The target is an SRPBCC family protein from Cyanobacteriota.

Target sequence: MDLLFSDETGKSNDQLGAVEGLPPGELQAVEITTKAEGRSRLLTASITVPRALEQVWQVLTDYEALADFIPNLAESNLSHDSQGRILLEQVGSQNVLFLNFSARVVLLMEEHYPNEIRFEMQEGDFQEFRGCWQLDPEAEGSRLTYRLQVLPKRLTPVIAIERCLKRELSANLLAVRQQVCERYPTS

Starting minibinder sequence: MSEKDKKMVSDLVAKGKEYKKEGRDGEIFQALVYKTLEENHEDPEEREAMYRIIVLLLIDEILEEQ

Co-folded model of the target and the binder:
Amino acid sequence: MDLLFSDETGKSNDQLGAVEGLPPGELQAVEITTKAEGRSRLLTASITVPRALEQVWQVLTDYEALADFIPNLAESNLSHDSQGRILLEQVGSQNVLFLNFSARVVLLMEEHYPNEIRFEMQEGDFQEFRGCWQLDPEAEGSRLTYRLQVLPKRLTPVIAIERCLKRELSANLLAVRQQVCERYPTS
Amino acid sequence: MSEKDKKMVSDLVAKGKEYKKEGRDGEIFQALVYKTLEENHEDPEEREAMYRIIVLLLIDEILEEQ
């Protein structure tokens, strides 16, 4: 949801500066691909993180704190359903020329520690929205992969959604990497 | 979406890009969008859907030009 927004004021985005612990100037920190099936989009993005996958897990599962650092994420509210399953309500919000675009999802989260967090929209502003975060160990840290299958509502311009999602997803992965590095500094 | 709706959306997106490029008053553009939607769609749910498309396209095209 937050992938559709940018903050016209720019204030919440000022903290996306250089990521601690990464080589300066690496141009392809985020690898991203898109596959189209009709109006449905499957996006896959990955980034290396110079920290143990368990540390990345802690940042990703600190669900309500996600709104503190993910660009354009206005709300990330944790609750549980009647069966005790994890529900995460997220609201992305963005302004342009005094017009507001916001979108809401309620995600059912399934944690498979330490390697996978699955999510699937139960209600919200898409027709389908599901995917996962995946964490894999690497010699000097971990690899964080995000997979999203999204079907926009019928009238939504699919090409515009695809481009917006790719831009936002790159920013989000960089923000996660930066947050992990800041939360778990190397001495 | 009807051809009339496509033209309305395209025209508003182009106008919004002009407002942004020229630094014009965004509140005036906001009012134009609401007025145009009210004149073209009586159903509030249809207006909201068109509004969201217009704003999404503005965001996309403004960022694409950067």
């Amino acid at each position: 949801m937050d992938l559709l927004f940018s903050d016209e004021t720019g204030k919440s985005n000022d903290q996306l500066g250089a990521v601690e612990g990464l080589p300066p100037g690496e141009l392809q920190a985020v690898e991203i691909t898109t596959k189209a099936e009709g109006r449905s989009r499957l996006l896959t993005a990955s980034i290396t993180v110079p920290r143990a996958l368990e540390q990345v897990w802690q940042v990703l599962t600190d669900y309500e704190a996600l709104a503190d650092f993910i660009p354009n994420l206005a709300e990330s509210n944790l609750s549980h359903d009647s069966q005790g399953r994890i529900l995460l309500e997220q609201v992305g919000s963005q302004n342009v020329l005094f017009l507001n675009f916001s979108a809401r999802v309620v995600l059912l989260m399934e944690e498979h520690y330490p390697n996978e967090i699955r999510f699937e929209m139960q209600e919200g502003d898409f027709q389908e929205f599901r995917g996962c975060w995946q964490l894999d160990p690497e010699a000097e840290g971990s690899r964080l992969t995000y997979r999203l299958q999204v079907l926009p509502k019928r009238l939504t311009p699919v090409i515009a959604i695809e481009r917006c999602l790719k831009r936002e997803l790159s920013a989000n992965l960089l923000a996660v990497r930066q947050q992990v590095c800041e939360r778990y500094p190397t001495s | 979406m009807s051809e009339k709706d496509k033209k309305m959306v395209s025209d508003l997106v182009a106008k919004g890009k002009e407002y942004k490029k020229e630094g014009r008053d965004g509140e005036i553009f906001q009012a134009l969008v609401y007025k145009t939607l009210e004149e073209n769609h009586e159903d509030p749910e249809e207006r909201e859907a068109m509004y969201r498309i217009i704003v999404l396209l503005l965001i996309d095209e403004i960022l694409e030009e950067q």

All structures and binding effects described here are predicted by computation, not measured.

## Step 1: G16A

Gly16, in the binder's first helix, grazes the target's loop residue Leu97. Variant G16A behaves in the model as a compromised binder, so the starting design remains the parent. Alanine gains no firmer hold, and binder Tyr19 loses its packing on Leu97. Even a methyl group may disturb the fit here.

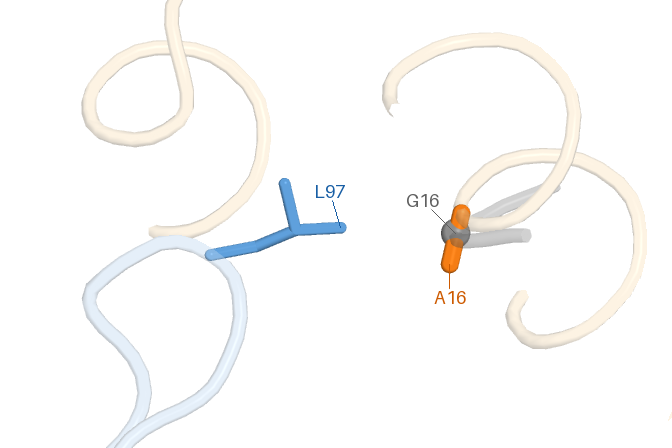
G16A beside target Leu97, with the old side chain gray, the new one orange and target residues blue. Dashes in these pictures mark polar contacts in a single prediction; the description keeps to bonds found in a majority of the models.

## Step 2: K20Y+D60S

Binder Lys20, in the first helix, forms a salt bridge with target Glu8 and packs on Leu97. Asp60, in the third helix, lies against target Ala160 and pairs with Arg163 and Arg167. What K20Y+D60S does to predicted binding is improve it, and the variant becomes the parent.

The pose shifts, leaving Tyr20 brushing Leu97 and Ser60 against Ala160 and Arg163. Their salt bridges disappear, as does the one from binder Glu64 to Arg167, but binder Leu58 and Leu63 reach target Val96 and Cys164, respectively. Added nonpolar packing may outweigh the lost charge pairs, though neither edit can be credited alone.

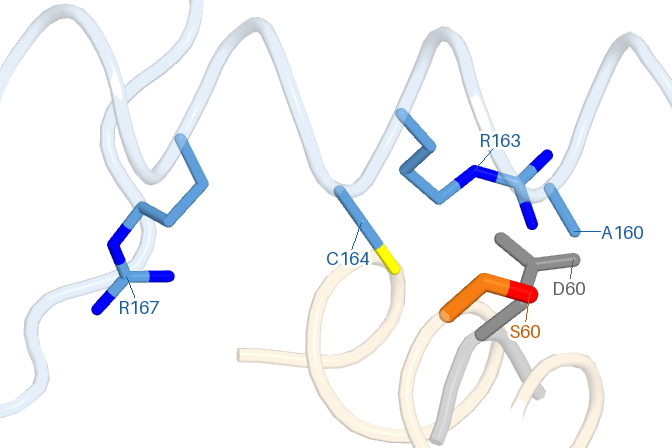
D60S among target Ala160, Arg163, Cys164 and Arg167.

## Step 3: R52N

Arg52, in the binder's third helix, packs on the target's strand residue Phe101 and hydrogen-bonds to the backbone of Ser102. When introduced into this binder, R52N severely impairs predicted binding and is discarded. Asparagine hardly reaches Phe101, the hydrogen bond is gone, and binder Val33 leaves target Leu99. Arginine's long stem and hydrogen-bonding tip seem to suit this strand.

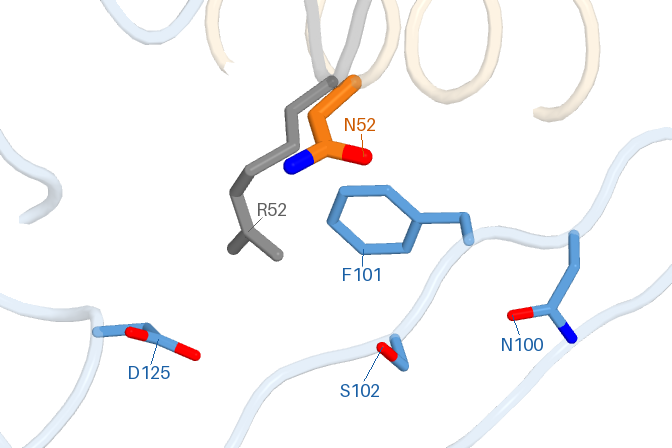
R52N near target Phe101 and Ser102.

## Step 4: Y20L+G26L

Binder Tyr20 lightly touches target Leu97, while Gly26, in the second helix, skims Leu97 and Phe98. The model suggests that Y20L+G26L leaves affinity far lower than before, so the parent stands. Leu20 only grazes Leu97, and Leu26 packs on it. However, the pose shifts, with binder Tyr19 losing Leu97 and Phe29 losing both Leu97 and Leu99. Bulk in place of glycine may displace the target loop from its seat.

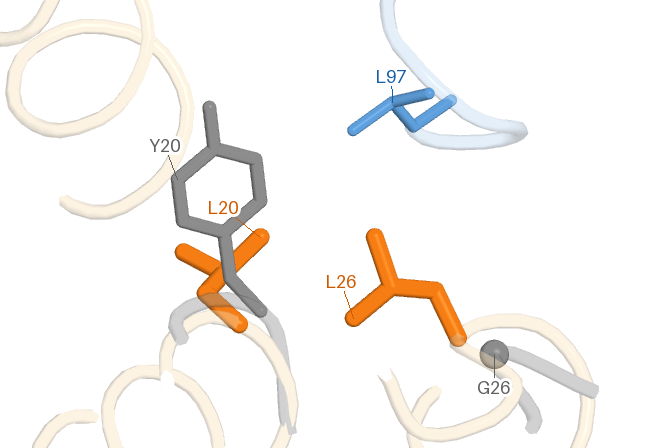
Y20L+G26L around target Leu97, with the old binder laid onto the new pose.

## Step 5: Y51K

Tyr51, in the binder's third helix, packs on target Leu99 and hydrogen-bonds to the backbone of Asn100. Modeling suggests that, upon Y51K, the binder gains affinity, and this edit is carried forward. Lysine preserves both interactions, so the ring appears dispensable. Elsewhere, binder Tyr20 picks up target Val96, Tyr34 picks up Leu99, and Leu63 picks up Val19. A slimmer, flexible side chain may let the surfaces settle together.

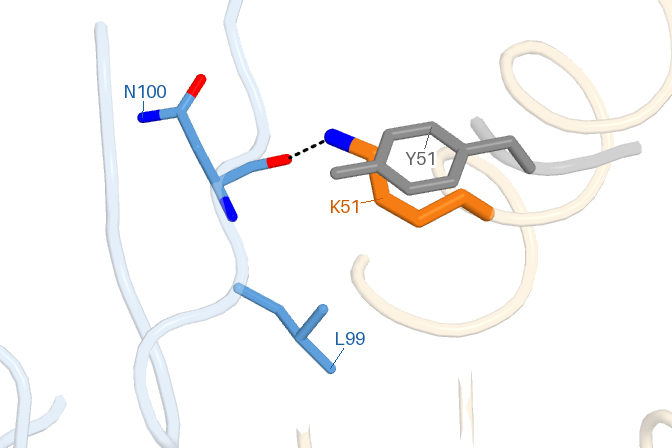
Y51K beside target Leu99 and Asn100.

## Step 6: V55F+E64W

On the binder's third helix, Val55 rests on target Leu99 and Phe101, and Glu64 forms a salt bridge with Arg163. Variant V55F+E64W behaves as a badly compromised binder in the prediction and is dropped. Phe55 retains only Leu99, while Trp64 touches Arg163 without pairing charges. The pose moves, separating binder Tyr19 from Leu97 and Glu27 from Phe98. A ring may be too large for the valine's place, although the edits are not tested separately.

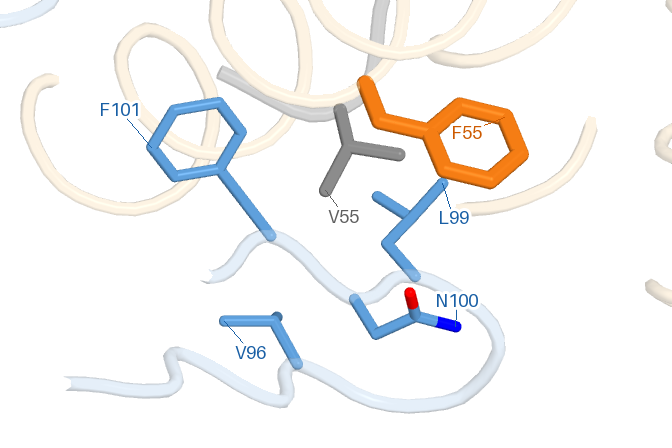
V55F among target Val96, Leu99 and Phe101.

## Step 7: Y19Q+I59V

Binder Tyr19 lies on target Leu97, and Ile59, in the third helix, contacts Leu16, Gln94, Val96 and Cys164. What Y19Q+I59V does to computed binding, relative to the parent, is reduce it sharply, and neither edit is kept. Gln19 scarcely meets Leu97, and Val59 gives up Leu16 and Gln94. Both edits remove hydrophobic surface, which probably loosens the fit.

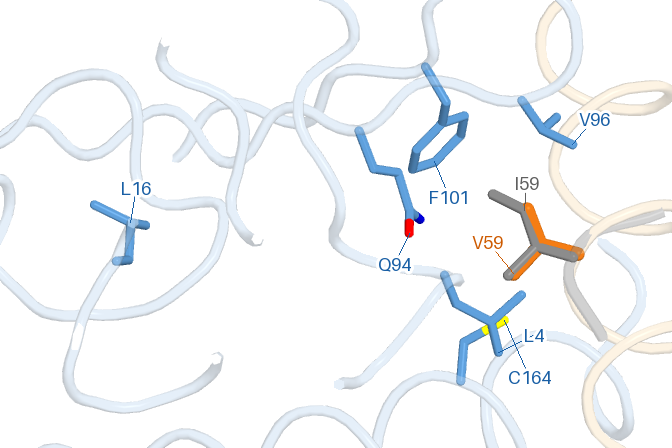
I59V among target Leu16, Gln94, Val96 and Cys164.

## Step 8: E27W+R52E

Glu27, in the binder's second helix, packs on target Phe98, while Arg52 engages Phe101 and the Ser102 backbone. When introduced together, E27W+R52E greatly impairs modeled binding, leaving the parent in place. Trp27 stays on Phe98 and Glu52 on Phe101, but glutamate cannot donate the hydrogen bond. Binder Ile62 and Leu63 also lose target Leu16 and Val19. As with R52N, the missing bond is a plausible cause, though tryptophan may contribute.

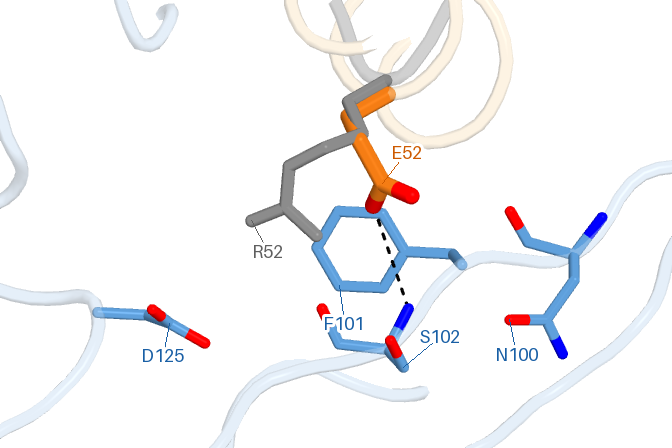
R52E near target Phe101, Ser102 and Asp125.

## Step 9: E27K+L63I

Binder Glu27 contacts target Phe98, and Leu63, late in the third helix, touches Val19, Cys164 and Arg167. The model suggests that E27K+L63I leaves affinity higher than before, making this the new parent. Lys27 still lies on Phe98, and Ile63 keeps Cys164 and Arg167 while releasing Val19. These contacts do not explain the gain or show which edit supplies it.

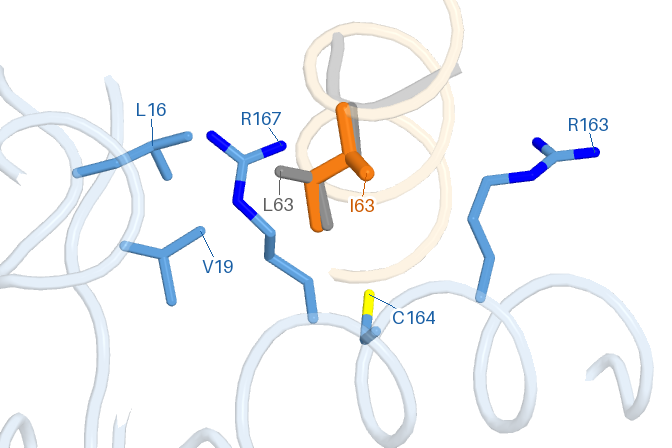
L63I near target Val19, Cys164 and Arg167.

## Step 10: G16L+L57N

Binder Gly16 sits at the edge of target Leu97, and Leu57, in the third helix, packs on the target's loop residue Pro157. Modeling suggests that, upon G16L+L57N, the binder loses much of its affinity, so the pair is rejected. Leu16 of the binder finds no steady partner, while Asn57 remains on Pro157. The pose shifts and binder Tyr19 leaves Leu97, as with G16A. Crowding at position 16 may combine with a polar amide's poorer match to proline.

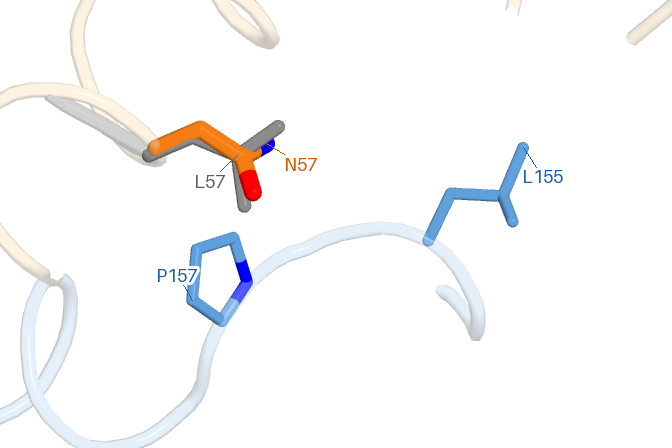
L57N near target Leu155 and Pro157, with the old binder laid onto the new pose.

## Step 11: E64K

Binder Glu64 packs against target Arg163 and forms a salt bridge with it. Variant E64K behaves in the model as a binder roughly equivalent to the parent, which is retained. Lysine keeps the packing but loses the bridge, and a hydrogen bond the parent makes from Tyr20 to target Glu20 also lapses. The charge pair apparently adds little, perhaps because water competes for it.

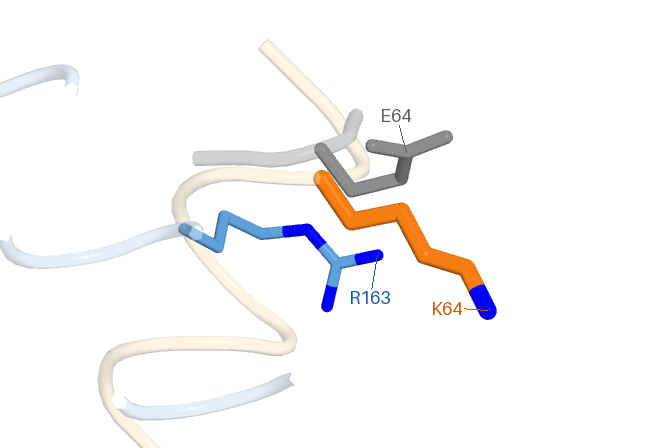
E64K beside target Arg163.

## Step 12: Y20E+L56F

Binder Tyr20 hydrogen-bonds to target Glu20 and packs on Val96. Leu56, in the third helix, nestles among target Phe101, Ala160, Ile161 and Cys164. What Y20E+L56F does to predicted binding is reduce it greatly, and the parent is unchanged. The new glutamate touches Leu97 instead of tyrosine's partners. Phe56 adds Thr156, but binder Ile53 loses Pro157. Repulsion from the target's Glu20 and crowding by the ring are both possible causes.

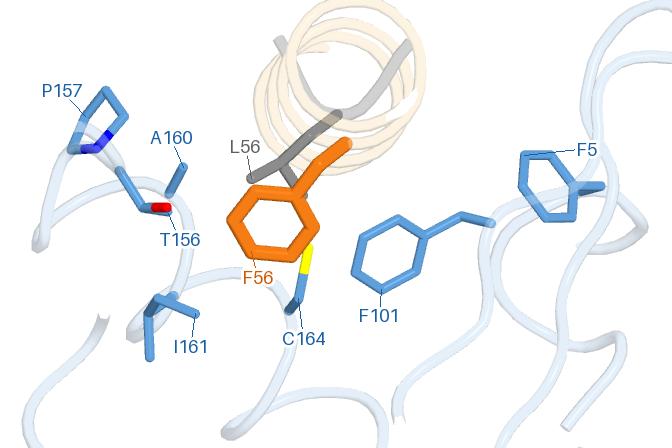
L56F among target Phe101, Thr156, Ala160, Ile161 and Cys164.

## Step 13: Q30L+I59V

Gln30, in the binder's second helix, hydrogen-bonds to the backbone of target Phe98 and packs on Phe98 and Leu99. Ile59 touches target Leu16, Gln94, Val96 and Cys164. When introduced into the parent, Q30L+I59V strongly impairs computed binding and is set aside. In a shifted pose, Leu30 holds only Leu99, and Val59 only Val96 and Phe101. Leucine's side chain cannot hydrogen-bond, and valine again falls short of Leu16 and Gln94, so both may weaken the interface.

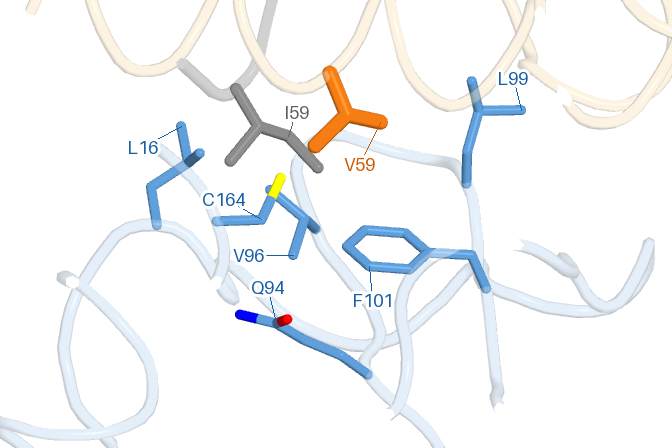
I59V near target Leu16, Gln94, Val96 and Phe101.

## Step 14: L56M

Binder Leu56 sits between target Phe101 and the helical residues Ala160, Ile161 and Cys164. The model suggests that L56M leaves affinity lower than before, so leucine stays. Methionine reaches Thr156 but loses Cys164. Hydrophobicity alone seems insufficient, and leucine's compact, branched shape probably fits better.

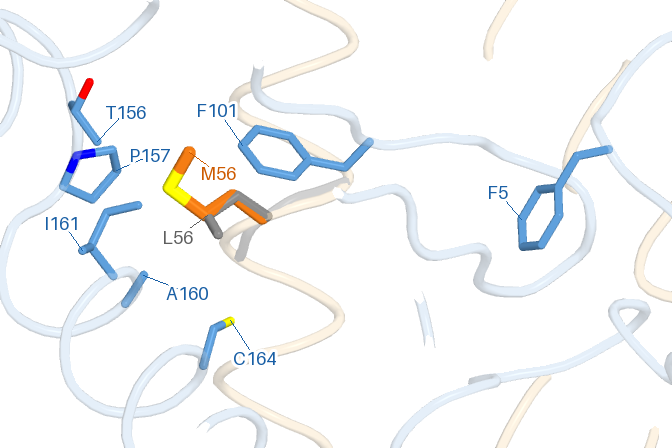
L56M among target Phe101, Thr156, Ile161 and Cys164.

## Step 15: Q30E+Y34V

Binder Gln30 bonds to the backbone of target Phe98, and Tyr34, one helical turn along, packs on Leu99. Modeling suggests that, upon Q30E+Y34V, the binder loses a great deal of affinity, and the variant is abandoned. Glu30 keeps its packing but not the hydrogen bond, and Val34 makes no steady contact. Hydrogen bonds from binder Tyr20, Lys51 and Ser60 vanish too. Losing glutamine's donor group and tyrosine's reach may unsettle the wider interface.

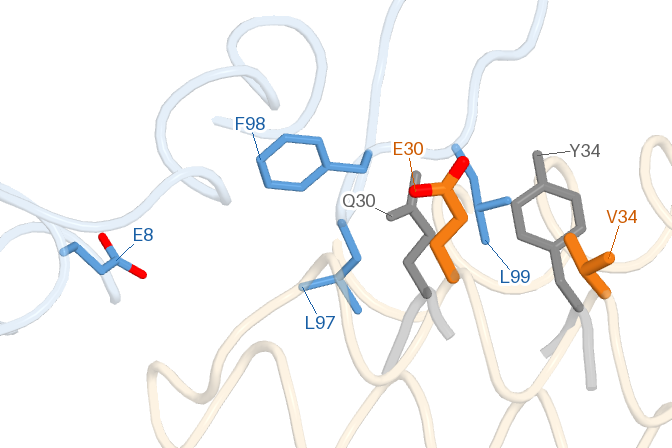
Q30E+Y34V near target Leu97, Phe98 and Leu99.

## Step 16: Y34F

Binder Tyr34 rests against target Leu99. Variant Y34F is predicted to behave much like the parent, which stays in place. Phenylalanine makes the same contact, suggesting that the hydroxyl contributes little.

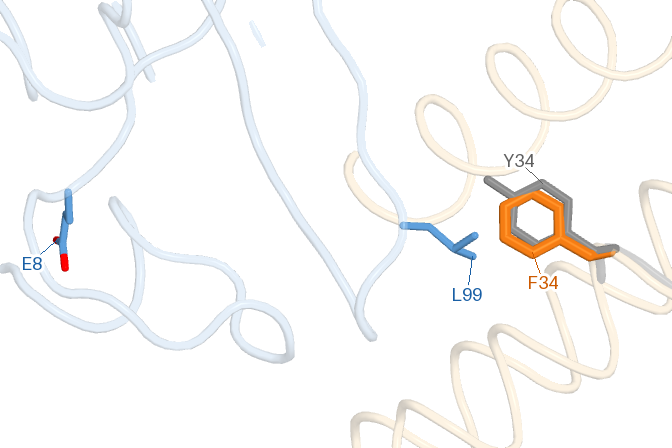
Y34F near target Glu8 and Leu99.

## Step 17: L56R+E64M

Binder Leu56 packs among target Phe101, Ala160, Ile161 and Cys164, while Glu64 pairs with Arg163. What L56R+E64M does to predicted binding is reduce it drastically, and it is not adopted. The model cannot place this variant reliably, so its contacts are unknown. Since position 64 tolerates lysine, the likelier cause is arginine's charge in a nonpolar site.

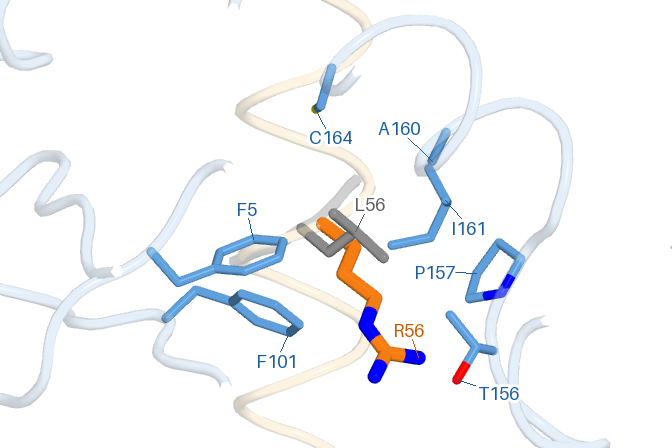
L56R near target Phe101, Ala160, Ile161 and Cys164, with the variant laid onto the parent's pose.

## What the predictions favor

The best design comes from step 9 and carries K20Y+E27K+Y51K+D60S+L63I. It is predicted to bind far better than the start, with a confidently modeled interface.

Final sequence: MSEKDKKMVSDLVAKGKEYYKEGRDGKIFQALVYKTLEENHEDPEEREAMKRIIVLLLISEIIEEQ

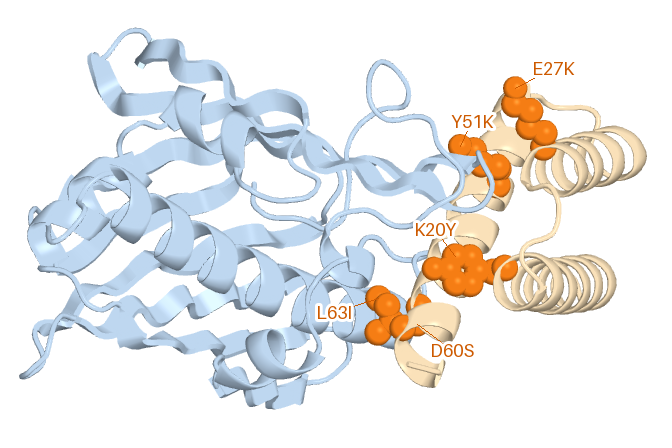
The final complex, with the target pale blue, the binder pale orange and side chains that differ from the start as orange spheres.

Around target Leu97, Phe98 and Leu99, the predictions favor nonpolar cover from binder Tyr19, Phe29, Val33 and either tyrosine or phenylalanine at 34. Along the target's backbone from Phe98 to Ser102, they favor hydrogen-bond donors with sufficient reach: Gln30, Lys51 and especially Arg52. Toward target Val96, Phe101 and the helix bearing Ala160 and Cys164, they favor closely fitted aliphatic residues at binder positions 55, 56 and 59. Tyr20 with Ser60, and Lys27 with Ile63, are supported only as pairs.

The predictions argue against enlarging binder Gly16, shortening Arg52 or exchanging Leu56 for methionine. With less certainty, because the edits come in pairs, they also disfavor bulk at 26 or 55, a ring or charge at 56, trimming Ile59 and removing the amide of Gln30. The starting design's salt bridges appear expendable, while snug packing and backbone hydrogen bonds seem to carry this interface.